Editing a nanobody against a LytTR family regulator

The site on this target, a two-component transcriptional regulator of the LytTR family from Cytophagales, poses a problem of mixed chemistry. Glutamates line one helix, lysine and arginine project from another, and between them lies a strand with both isoleucine and aspartate. A binder has to cover the nonpolar surface without leaving the neighboring charges stripped of water and unpaired.

Target sequence: MKEERILIVEDDVNIAENIEEILELLGYGNIDIANSANQAVKIIKRYKPDLVFMDIKLKGDKDGIELGEIVHQMVDVPIVFVTSYSDPTIIERAKRINPAGFIVKPFNTNDIHAIVEIVLYNKRMKPASESVVSKAADESPYLVTDAVFIKSYNAFERVPYDNIYYVEANGNMVTIFTKAKNYTIRKSMKDMEDKLPPSMFLRVQKSFIVQLNQIESFNTRDITLKTGDVVQVGRQYYNSFLAKLNTITES

Starting nanobody: EVQLVESGGGLVQPGGSLRLSCAASGFTLSNRYMAWFRQAPGKEREGVSGIDNRDGSTYYADSVKGRFTISSDNAKNTVYLQMNSLRPEDTAVYYCARLFFGAGGELDEDFAYYWGKGTLVTVSS

Backbone model:
Amino acid sequence: MKEERILIVEDDVNIAENIEEILELLGYGNIDIANSANQAVKIIKRYKPDLVFMDIKLKGDKDGIELGEIVHQMVDVPIVFVTSYSDPTIIERAKRINPAGFIVKPFNTNDIHAIVEIVLYNKRMKPASESVVSKAADESPYLVTDAVFIKSYNAFERVPYDNIYYVEANGNMVTIFTKAKNYTIRKSMKDMEDKLPPSMFLRVQKSFIVQLNQIESFNTRDITLKTGDVVQVGRQYYNSFLAKLNTITES
Amino acid sequence: EVQLVESGGGLVQPGGSLRLSCAASGFTLSNRYMAWFRQAPGKEREGVSGIDNRDGSTYYADSVKGRFTISSDNAKNTVYLQMNSLRPEDTAVYYCARLFFGAGGELDEDFAYYWGKGTLVTVSS
Repeated sequence: MKEERILIVEDDVNIAENIEEILELLGYGNIDIANSANQAVKIIKRYKPDLVFMDIKLKGDKDGIELGEIVHQMVDVPIVFVTSYSDPTIIERAKRINPAGFIVKPFNTNDIHAIVEIVLYNKRMKPASESVVSKAADESPYLVTDAVFIKSYNAFERVPYDNIYYVEANGNMVTIFTKAKNYTIRKSMKDMEDKLPPSMFLRVQKSFIVQLNQIESFNTRDITLKTGDVVQVGRQYYNSFLAKLNTITES
Repeated sequence: EVQLVESGGGLVQPGGSLRLSCAASGFTLSNRYMAWFRQAPGKEREGVSGIDNRDGSTYYADSVKGRFTISSDNAKNTVYLQMNSLRPEDTAVYYCARLFFGAGGELDEDFAYYWGKGTLVTVSS
């Protein structure tokens, strides 16, 4: 039995038990269920959970987004919202509290497994001072500025920019290489380049975008990442790449 | 379908003993918090005892501590309440319940989502 404590906040008992059963199949045995915001607060005062699944729609005075704000004031815990496609304005509102991810109903075992693994991995790797990026959020068209959400199965998974090593194109697919797992999606390199912040990511070849903070060493042909992975740099990209880095060299 | 079926109630003299059973179906007792509540005539329902099957820890209301013992047989999917040294004030309908949260404290009926129909215990001379 895995030691992580998981709280499910869901007023529909059938949905709560479905999530509980899936988590038990994955080896999690320390699961509590709250059917209201008041119950969730009582549980959190008793124990700090490692992960919260939170339905956005809750009966009573507070919805799951309002509860998520309260939970952030009480504890530092990743929140995964449970939602439906039928209300995209609620999803945009929920992004403001910087959730660890979203699960879209209806969901299956793979959906829960994928997001639990990534969220708990990212929690262990997450620096305590991640809030430093929050001030830049006011200038971005996106409410979450330290991460990108990547669709995986029926979920959007939060991927911090610091966890991304590089992006590689293969045909009409791109693969985003990260600390937790790799994401392969149908998207162009131009779209990826436009989506990722240019202060942190740079296209270094027609088929590669690298995370500048993940570079270990480089020469005129190759960039070596902290993982040991080697990414080719194109001749027409080298000068702009070099200009982005503070280097010390001989005269 | 989740069901909880109590049995073992009846008429007993003061000082006597009874063992209540709660047969659970539709879920397994492993890692579940199970509890007994009771309701005496004209009174509000109150928590009697609970067991957390994650670690085997138990809770007893002060009025029954030392006289009642809760236990769980996960192979039979059944929770028991052994009631000894029974008193007339123990007369009540006893309910089995599954709680979604109950660790470390007195029983909170707000967390009880599945209930049995109850079994009557009468303690009378």

All structures here are computed, as is every verdict on whether an edit helps, hurts or preserves binding; nothing is measured. Residues are numbered sequentially along each chain, without an antibody numbering scheme. Most starting contacts come from the nanobody's CDR3 loop, with CDR1 and CDR2 each adding an arginine. Each trial is compared with the parent, the best design up to that point.

Trial 1 is F101->V in CDR3. The phenylalanine rests against the target's D32, I43, R46 and Y47. The edit is predicted to be strongly deleterious and is dropped. The variant has no reliable pose, so its contacts are unknown. Valine is nonpolar too, but probably too short to span the gap from the strand at D32 to the helix carrying I43 and R46.

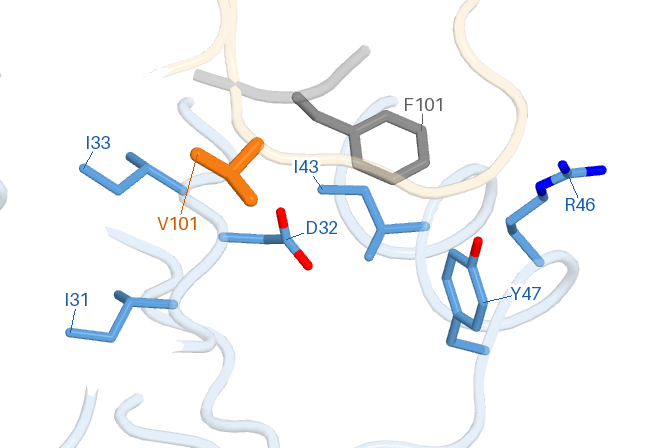
F101->V laid onto the parent's pose near target D32, I43, R46 and Y47, with the old side chain gray, the new one orange and target residues blue. Dashes in these pictures mark polar contacts in a single prediction; only those that persist from model to model count as bonds in the text.

Trial 2 combines R98->Q and Y114->F, both in CDR3. R98 forms salt bridges with the target's E17 and E20, while Y114 lies against V13 and E17 and hydrogen bonds to the latter. The variant underperforms badly in silico, and no trustworthy complex emerges. One edit removes a charge and the other a hydroxyl, so the acidic helix may be left short of partners, though the blame cannot be divided.

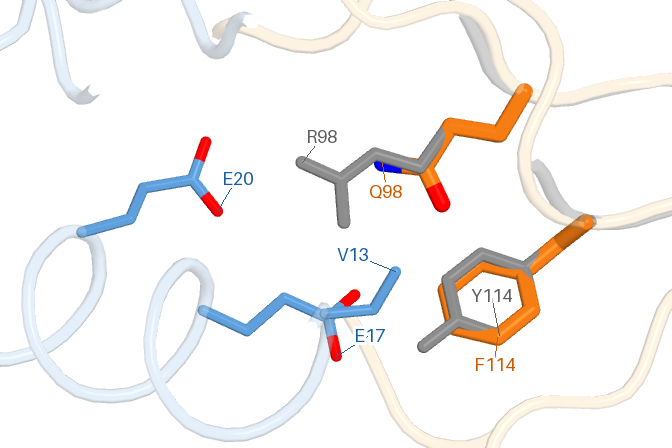
R98->Q and Y114->F laid onto the parent's pose, with target V13, E17 and E20.

Trial 3 pairs F100->Y with G104->P. F100 touches the target's V13, E17, I33 and N35, and its backbone hydrogen bonds to that of I33. G104 only grazes R46. The modelled interaction gets stronger, and both edits enter the parent. Y100 keeps the backbone bond and the packing on E17, I33 and N35, gives up V13, and adds a hydrogen bond to E17. P104 still just brushes R46, and the backbone of the binder's A103 loses its bond to that residue. The new hydroxyl plausibly suits the nearby carboxylate, and proline may stiffen the loop, but neither edit is tested alone.

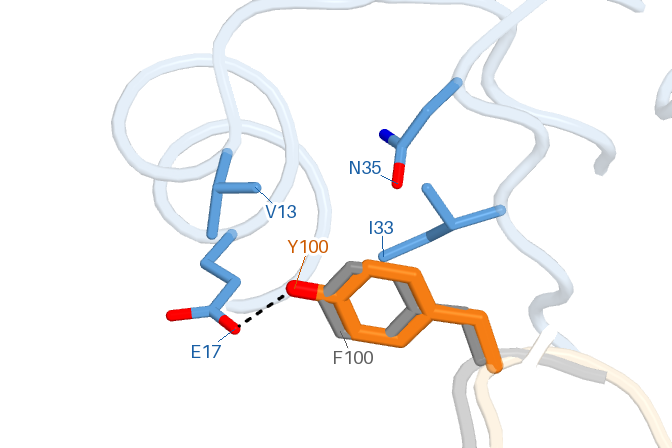
F100->Y with target V13, E17, I33 and N35.

Trial 4 is R32->K in CDR1, where the parent's arginine makes a salt bridge with the target's E24. The edit is predicted to be beneficial and is carried forward. Lysine keeps the same bridge. Nearby, the binder's N31 now meets target G29 and its R54 meets N30, while its R98 lets go of E17 and retains E20. A slimmer cation may let CDR1 and CDR2 settle closer, although the contacts at position 32 itself do not explain the gain.

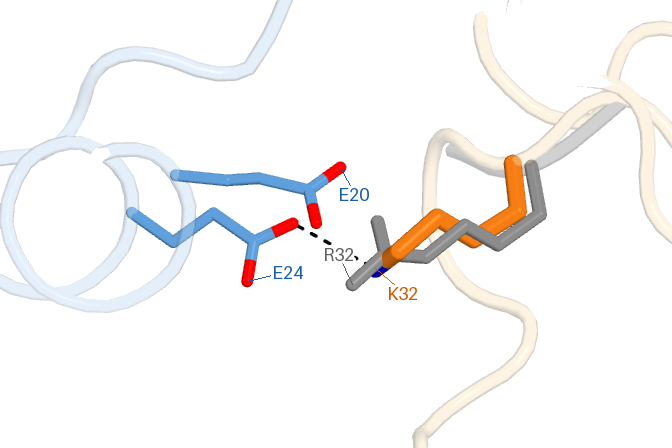
R32->K with target E20 and E24.

Trial 5 makes F101->V together with A103->P. F101 still sits among the target's D32, I43, R46 and Y47, and A103 has only marginal contact with R46. The pair is predicted to be very harmful and is discarded. No binding mode can be assigned with confidence. Since the valine was costly on its own in trial 1, it could account for this result, and the effect of the proline remains unknown.

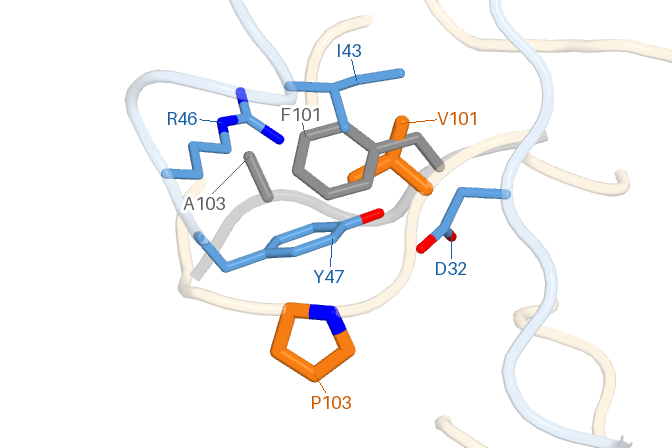
F101->V and A103->P with target D32, I43, R46 and Y47.

Trial 6 introduces P104->R and F111->L. P104 lies at the fringe of the target's R46, whereas F111 presses on Q39, K42 and I43 of the same helix. The modelled interaction gets much weaker, with no dependable pose, and the parent stands. Leucine may cover the helix less well than a flat ring, and arginine would bring positive charge near an already basic patch. Either edit could be responsible.

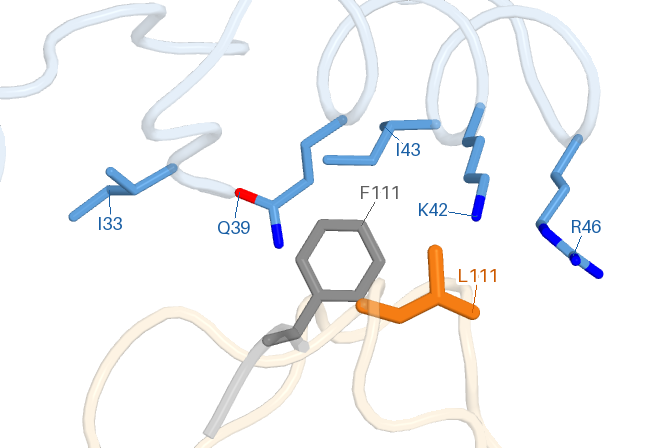
F111->L with target I33, Q39, K42, I43 and R46.

Trial 7 is R98->Y alone, replacing the arginine that pairs with the target's E20. This variant falls far behind the parent in silico and cannot be placed reliably on the target. Tyrosine can donate a hydrogen bond, but it is neutral and its ring is rigid. Taken with the glutamine of trial 2, the result suggests that this position needs a positive charge able to reach the acidic helix.

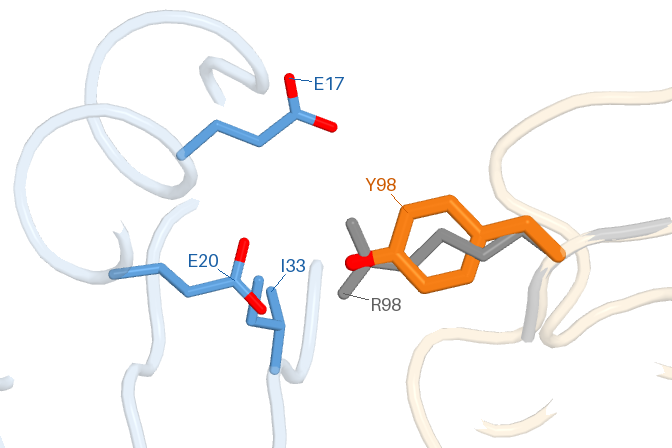
R98->Y laid onto the parent's pose, with target E17, E20 and I33.

Trial 8 joins A103->T with Y114->F. A103 hardly meets the target's R46, and Y114 both leans on E17 and hydrogen bonds to it. Together the edits are predicted to be strongly deleterious, and neither is kept. The pose is too uncertain to read. Loss of the hydroxyl facing E17 is an attractive explanation, since both variants with F114 fare poorly, but each carries another edit, and here a branched threonine could disturb the loop.

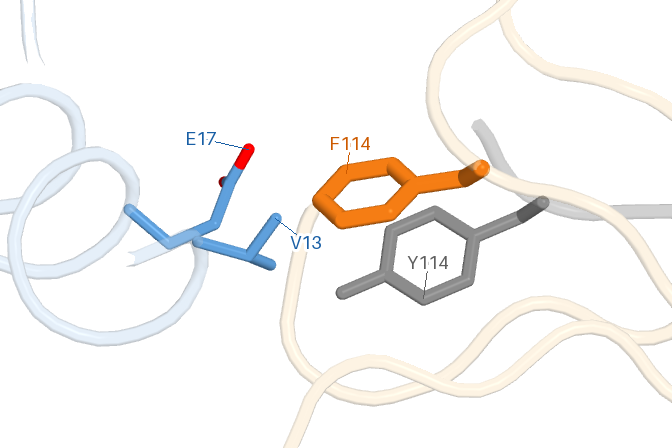
Y114->F with target V13 and E17.

Trial 9 consists of F111->S and Y113->M. F111 covers the target's Q39, K42 and I43, and Y113 in this parent touches V13. The variant underperforms by a wide margin in silico and is set aside. S111 makes no lasting contact with the target, while M113 keeps V13 and reaches I33. Elsewhere, the binder's Y33 gains a hydrogen bond to D32, R98 regains E17, and Y100 moves its hydrogen bond from E17 to N35. The binder's N31 loses G29, and F101 loses R46. The uncovered helix is the likeliest cause, and the new polar contacts apparently do not make up for it, though methionine may share the blame.

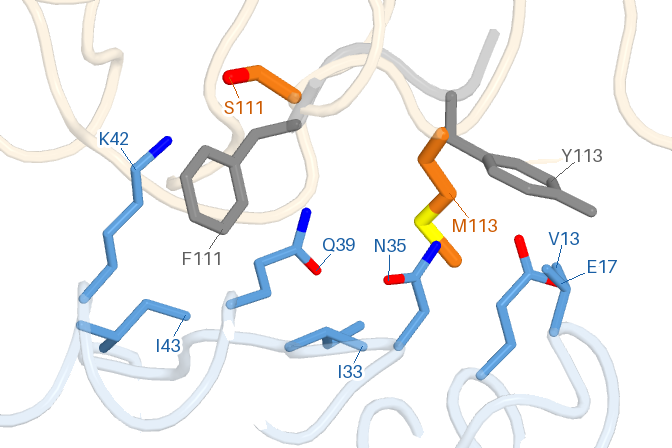
F111->S and Y113->M with target V13, E17, I33, N35, Q39, K42 and I43.

Trial 10 couples F101->V with D108->P. F101 occupies its place by the target's D32, I43, R46 and Y47, and D108 forms a salt bridge with K42. Predicted binding is much weaker, and again no convincing pose appears. Proline removes the charge and restricts the backbone, but with the valine present the trial says little about the worth of D108.

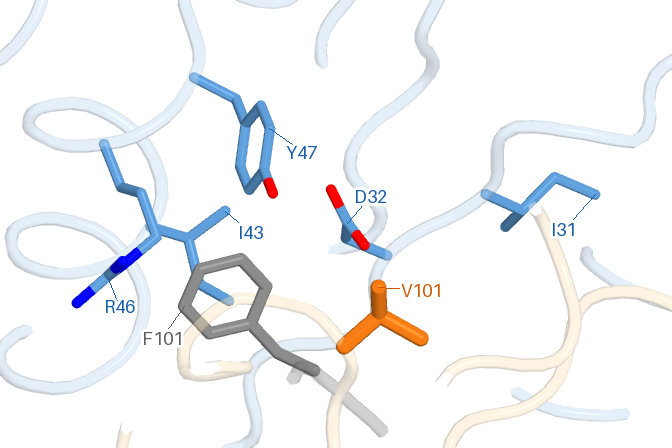
F101->V with target I31, D32, I43, R46 and Y47.

Trial 11 is F111->V by itself, at the ring lying across the target's Q39, K42 and I43. The edit is predicted to be severely harmful and leaves the complex poorly defined. This isolates position 111, where leucine and serine came with other edits. All these results fit the idea that nonpolar character is not enough, and that a broad ring is needed to cover I43 and the aliphatic parts of Q39 and K42.

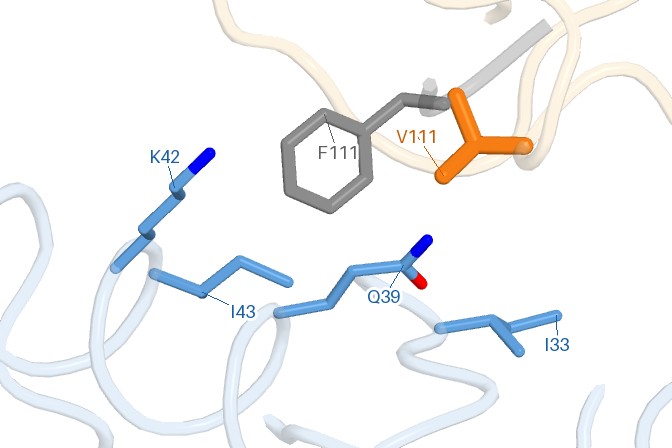
F111->V with target I33, Q39, K42 and I43.

Trial 12 is F101->W, again at the residue contacting the target's D32, I43, R46 and Y47. The edit is predicted to be neutral, so the parent keeps phenylalanine. Tryptophan holds on to D32, I43 and R46 and trades Y47 for K42. The binder's P104 now packs against R46, while its E106 loses a salt bridge with that arginine. The gains and losses may simply cancel. Set beside valine, this suggests that the position wants a large aromatic group, with some latitude in shape.

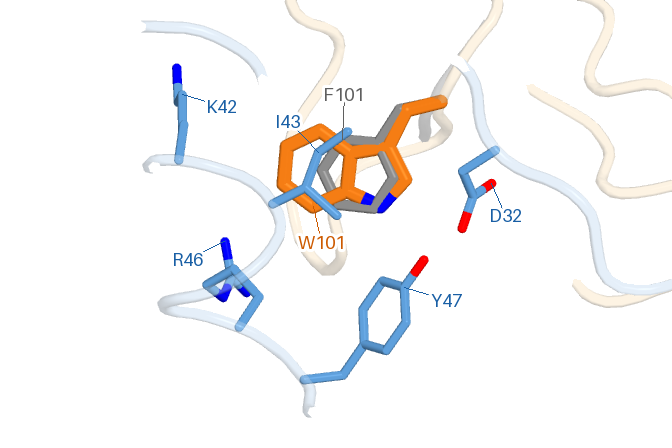
F101->W with target D32, K42, I43, R46 and Y47.

Trial 13 is Y114->M, replacing the tyrosine that rests on and hydrogen bonds to the target's E17. The modelled interaction weakens sharply, no credible pose is found, and the edit is dropped. This single edit shows that the position matters to the prediction. Methionine lacks both ring and hydroxyl; the earlier phenylalanine variants point toward the hydroxyl, without proving it.

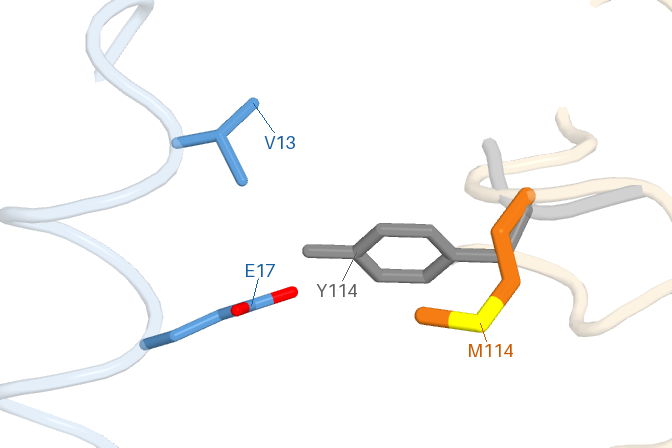
Y114->M laid onto the parent's pose, with target V13 and E17.

Trial 14 makes Y100->S and P104->S. Y100 hydrogen bonds to the target's E17, pairs its backbone with I33, and packs on I33 and N35, while P104 skims R46. The variant underperforms in silico and is not adopted. The binder shifts, so that S100 hydrogen bonds to D32 and touches D32 and I43, and S104 has no stable contact. The binder's V2 reaches V13 and R98 regains E17, but N31 leaves G29, and R54 exchanges its D32 salt bridge and N30 packing for a hydrogen bond to N30. The ring may hold the loop in register with the target's strand, though a loop loosened by losing proline could also slip.

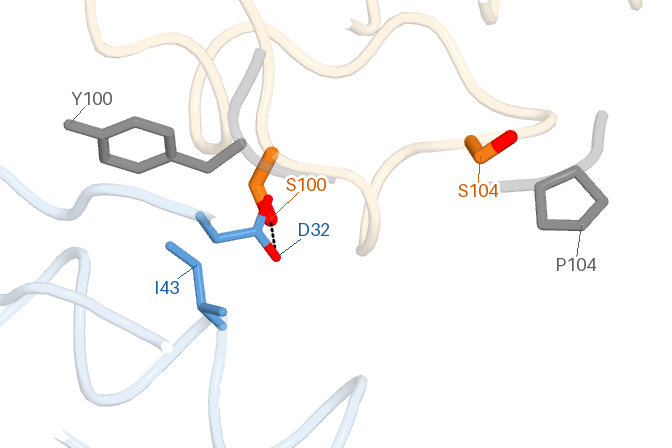
Y100->S and P104->S, with the parent laid onto the new pose, near target D32 and I43.

Trial 15 is R54->F in CDR2. The arginine lies against the target's N30 and forms a salt bridge with D32. This edit is predicted to be highly deleterious, and the variant has no well-defined pose. Phenylalanine offers bulk without charge or hydrogen bond donors, so it would probably crowd D32 while leaving its carboxylate unpaired.

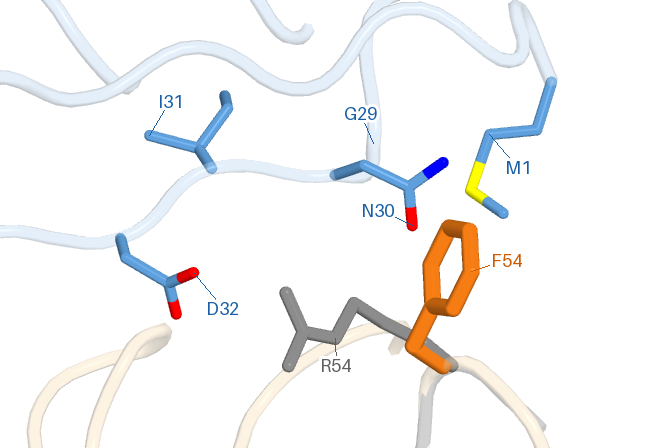
R54->F laid onto the parent's pose, with target M1, G29, N30, I31 and D32.

The best design overall is the parent from trial 4, carrying R32->K, F100->Y and G104->P. It far outperforms the starting nanobody in silico, and its interface is predicted with confidence.

Final nanobody: EVQLVESGGGLVQPGGSLRLSCAASGFTLSNKYMAWFRQAPGKEREGVSGIDNRDGSTYYADSVKGRFTISSDNAKNTVYLQMNSLRPEDTAVYYCARLYFGAPGELDEDFAYYWGKGTLVTVSS

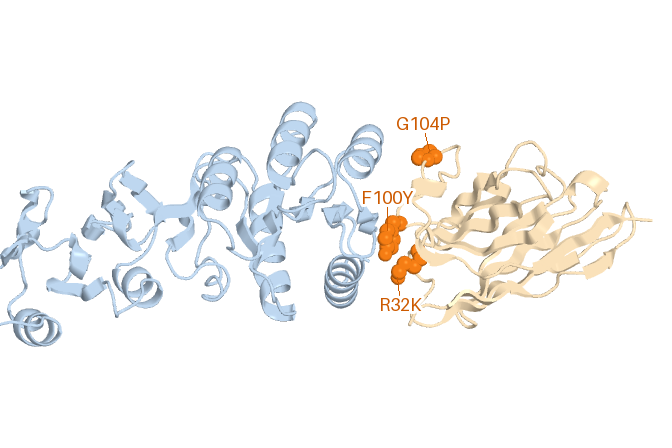
The whole final complex, with the target pale blue, the binder pale orange and the side chains that differ from the start as orange spheres.

For this target, the predictions favor an aromatic CDR3 core flanked by complementary charges. Binder position 101 wants phenylalanine or tryptophan against the target's I43 and R46, and position 111 wants phenylalanine over Q39, K42 and I43. Tyrosines at 100 and 114 supply hydrogen bonds to E17, with the backbone at 100 paired to I33. Proline at 104 accompanies the favored Y100, although its own contribution is unresolved.

Around this core, the predictions favor binder cations facing the target's acids: lysine at 32 for E24, arginine at 54 for D32 and arginine at 98 for E20. The binder's E106 and D108 pair with R46 and K42, but neither is tested alone. The edits to avoid are those that replace the core rings with small or aliphatic side chains, or that put neutral residues in place of the arginines at 54 and 98.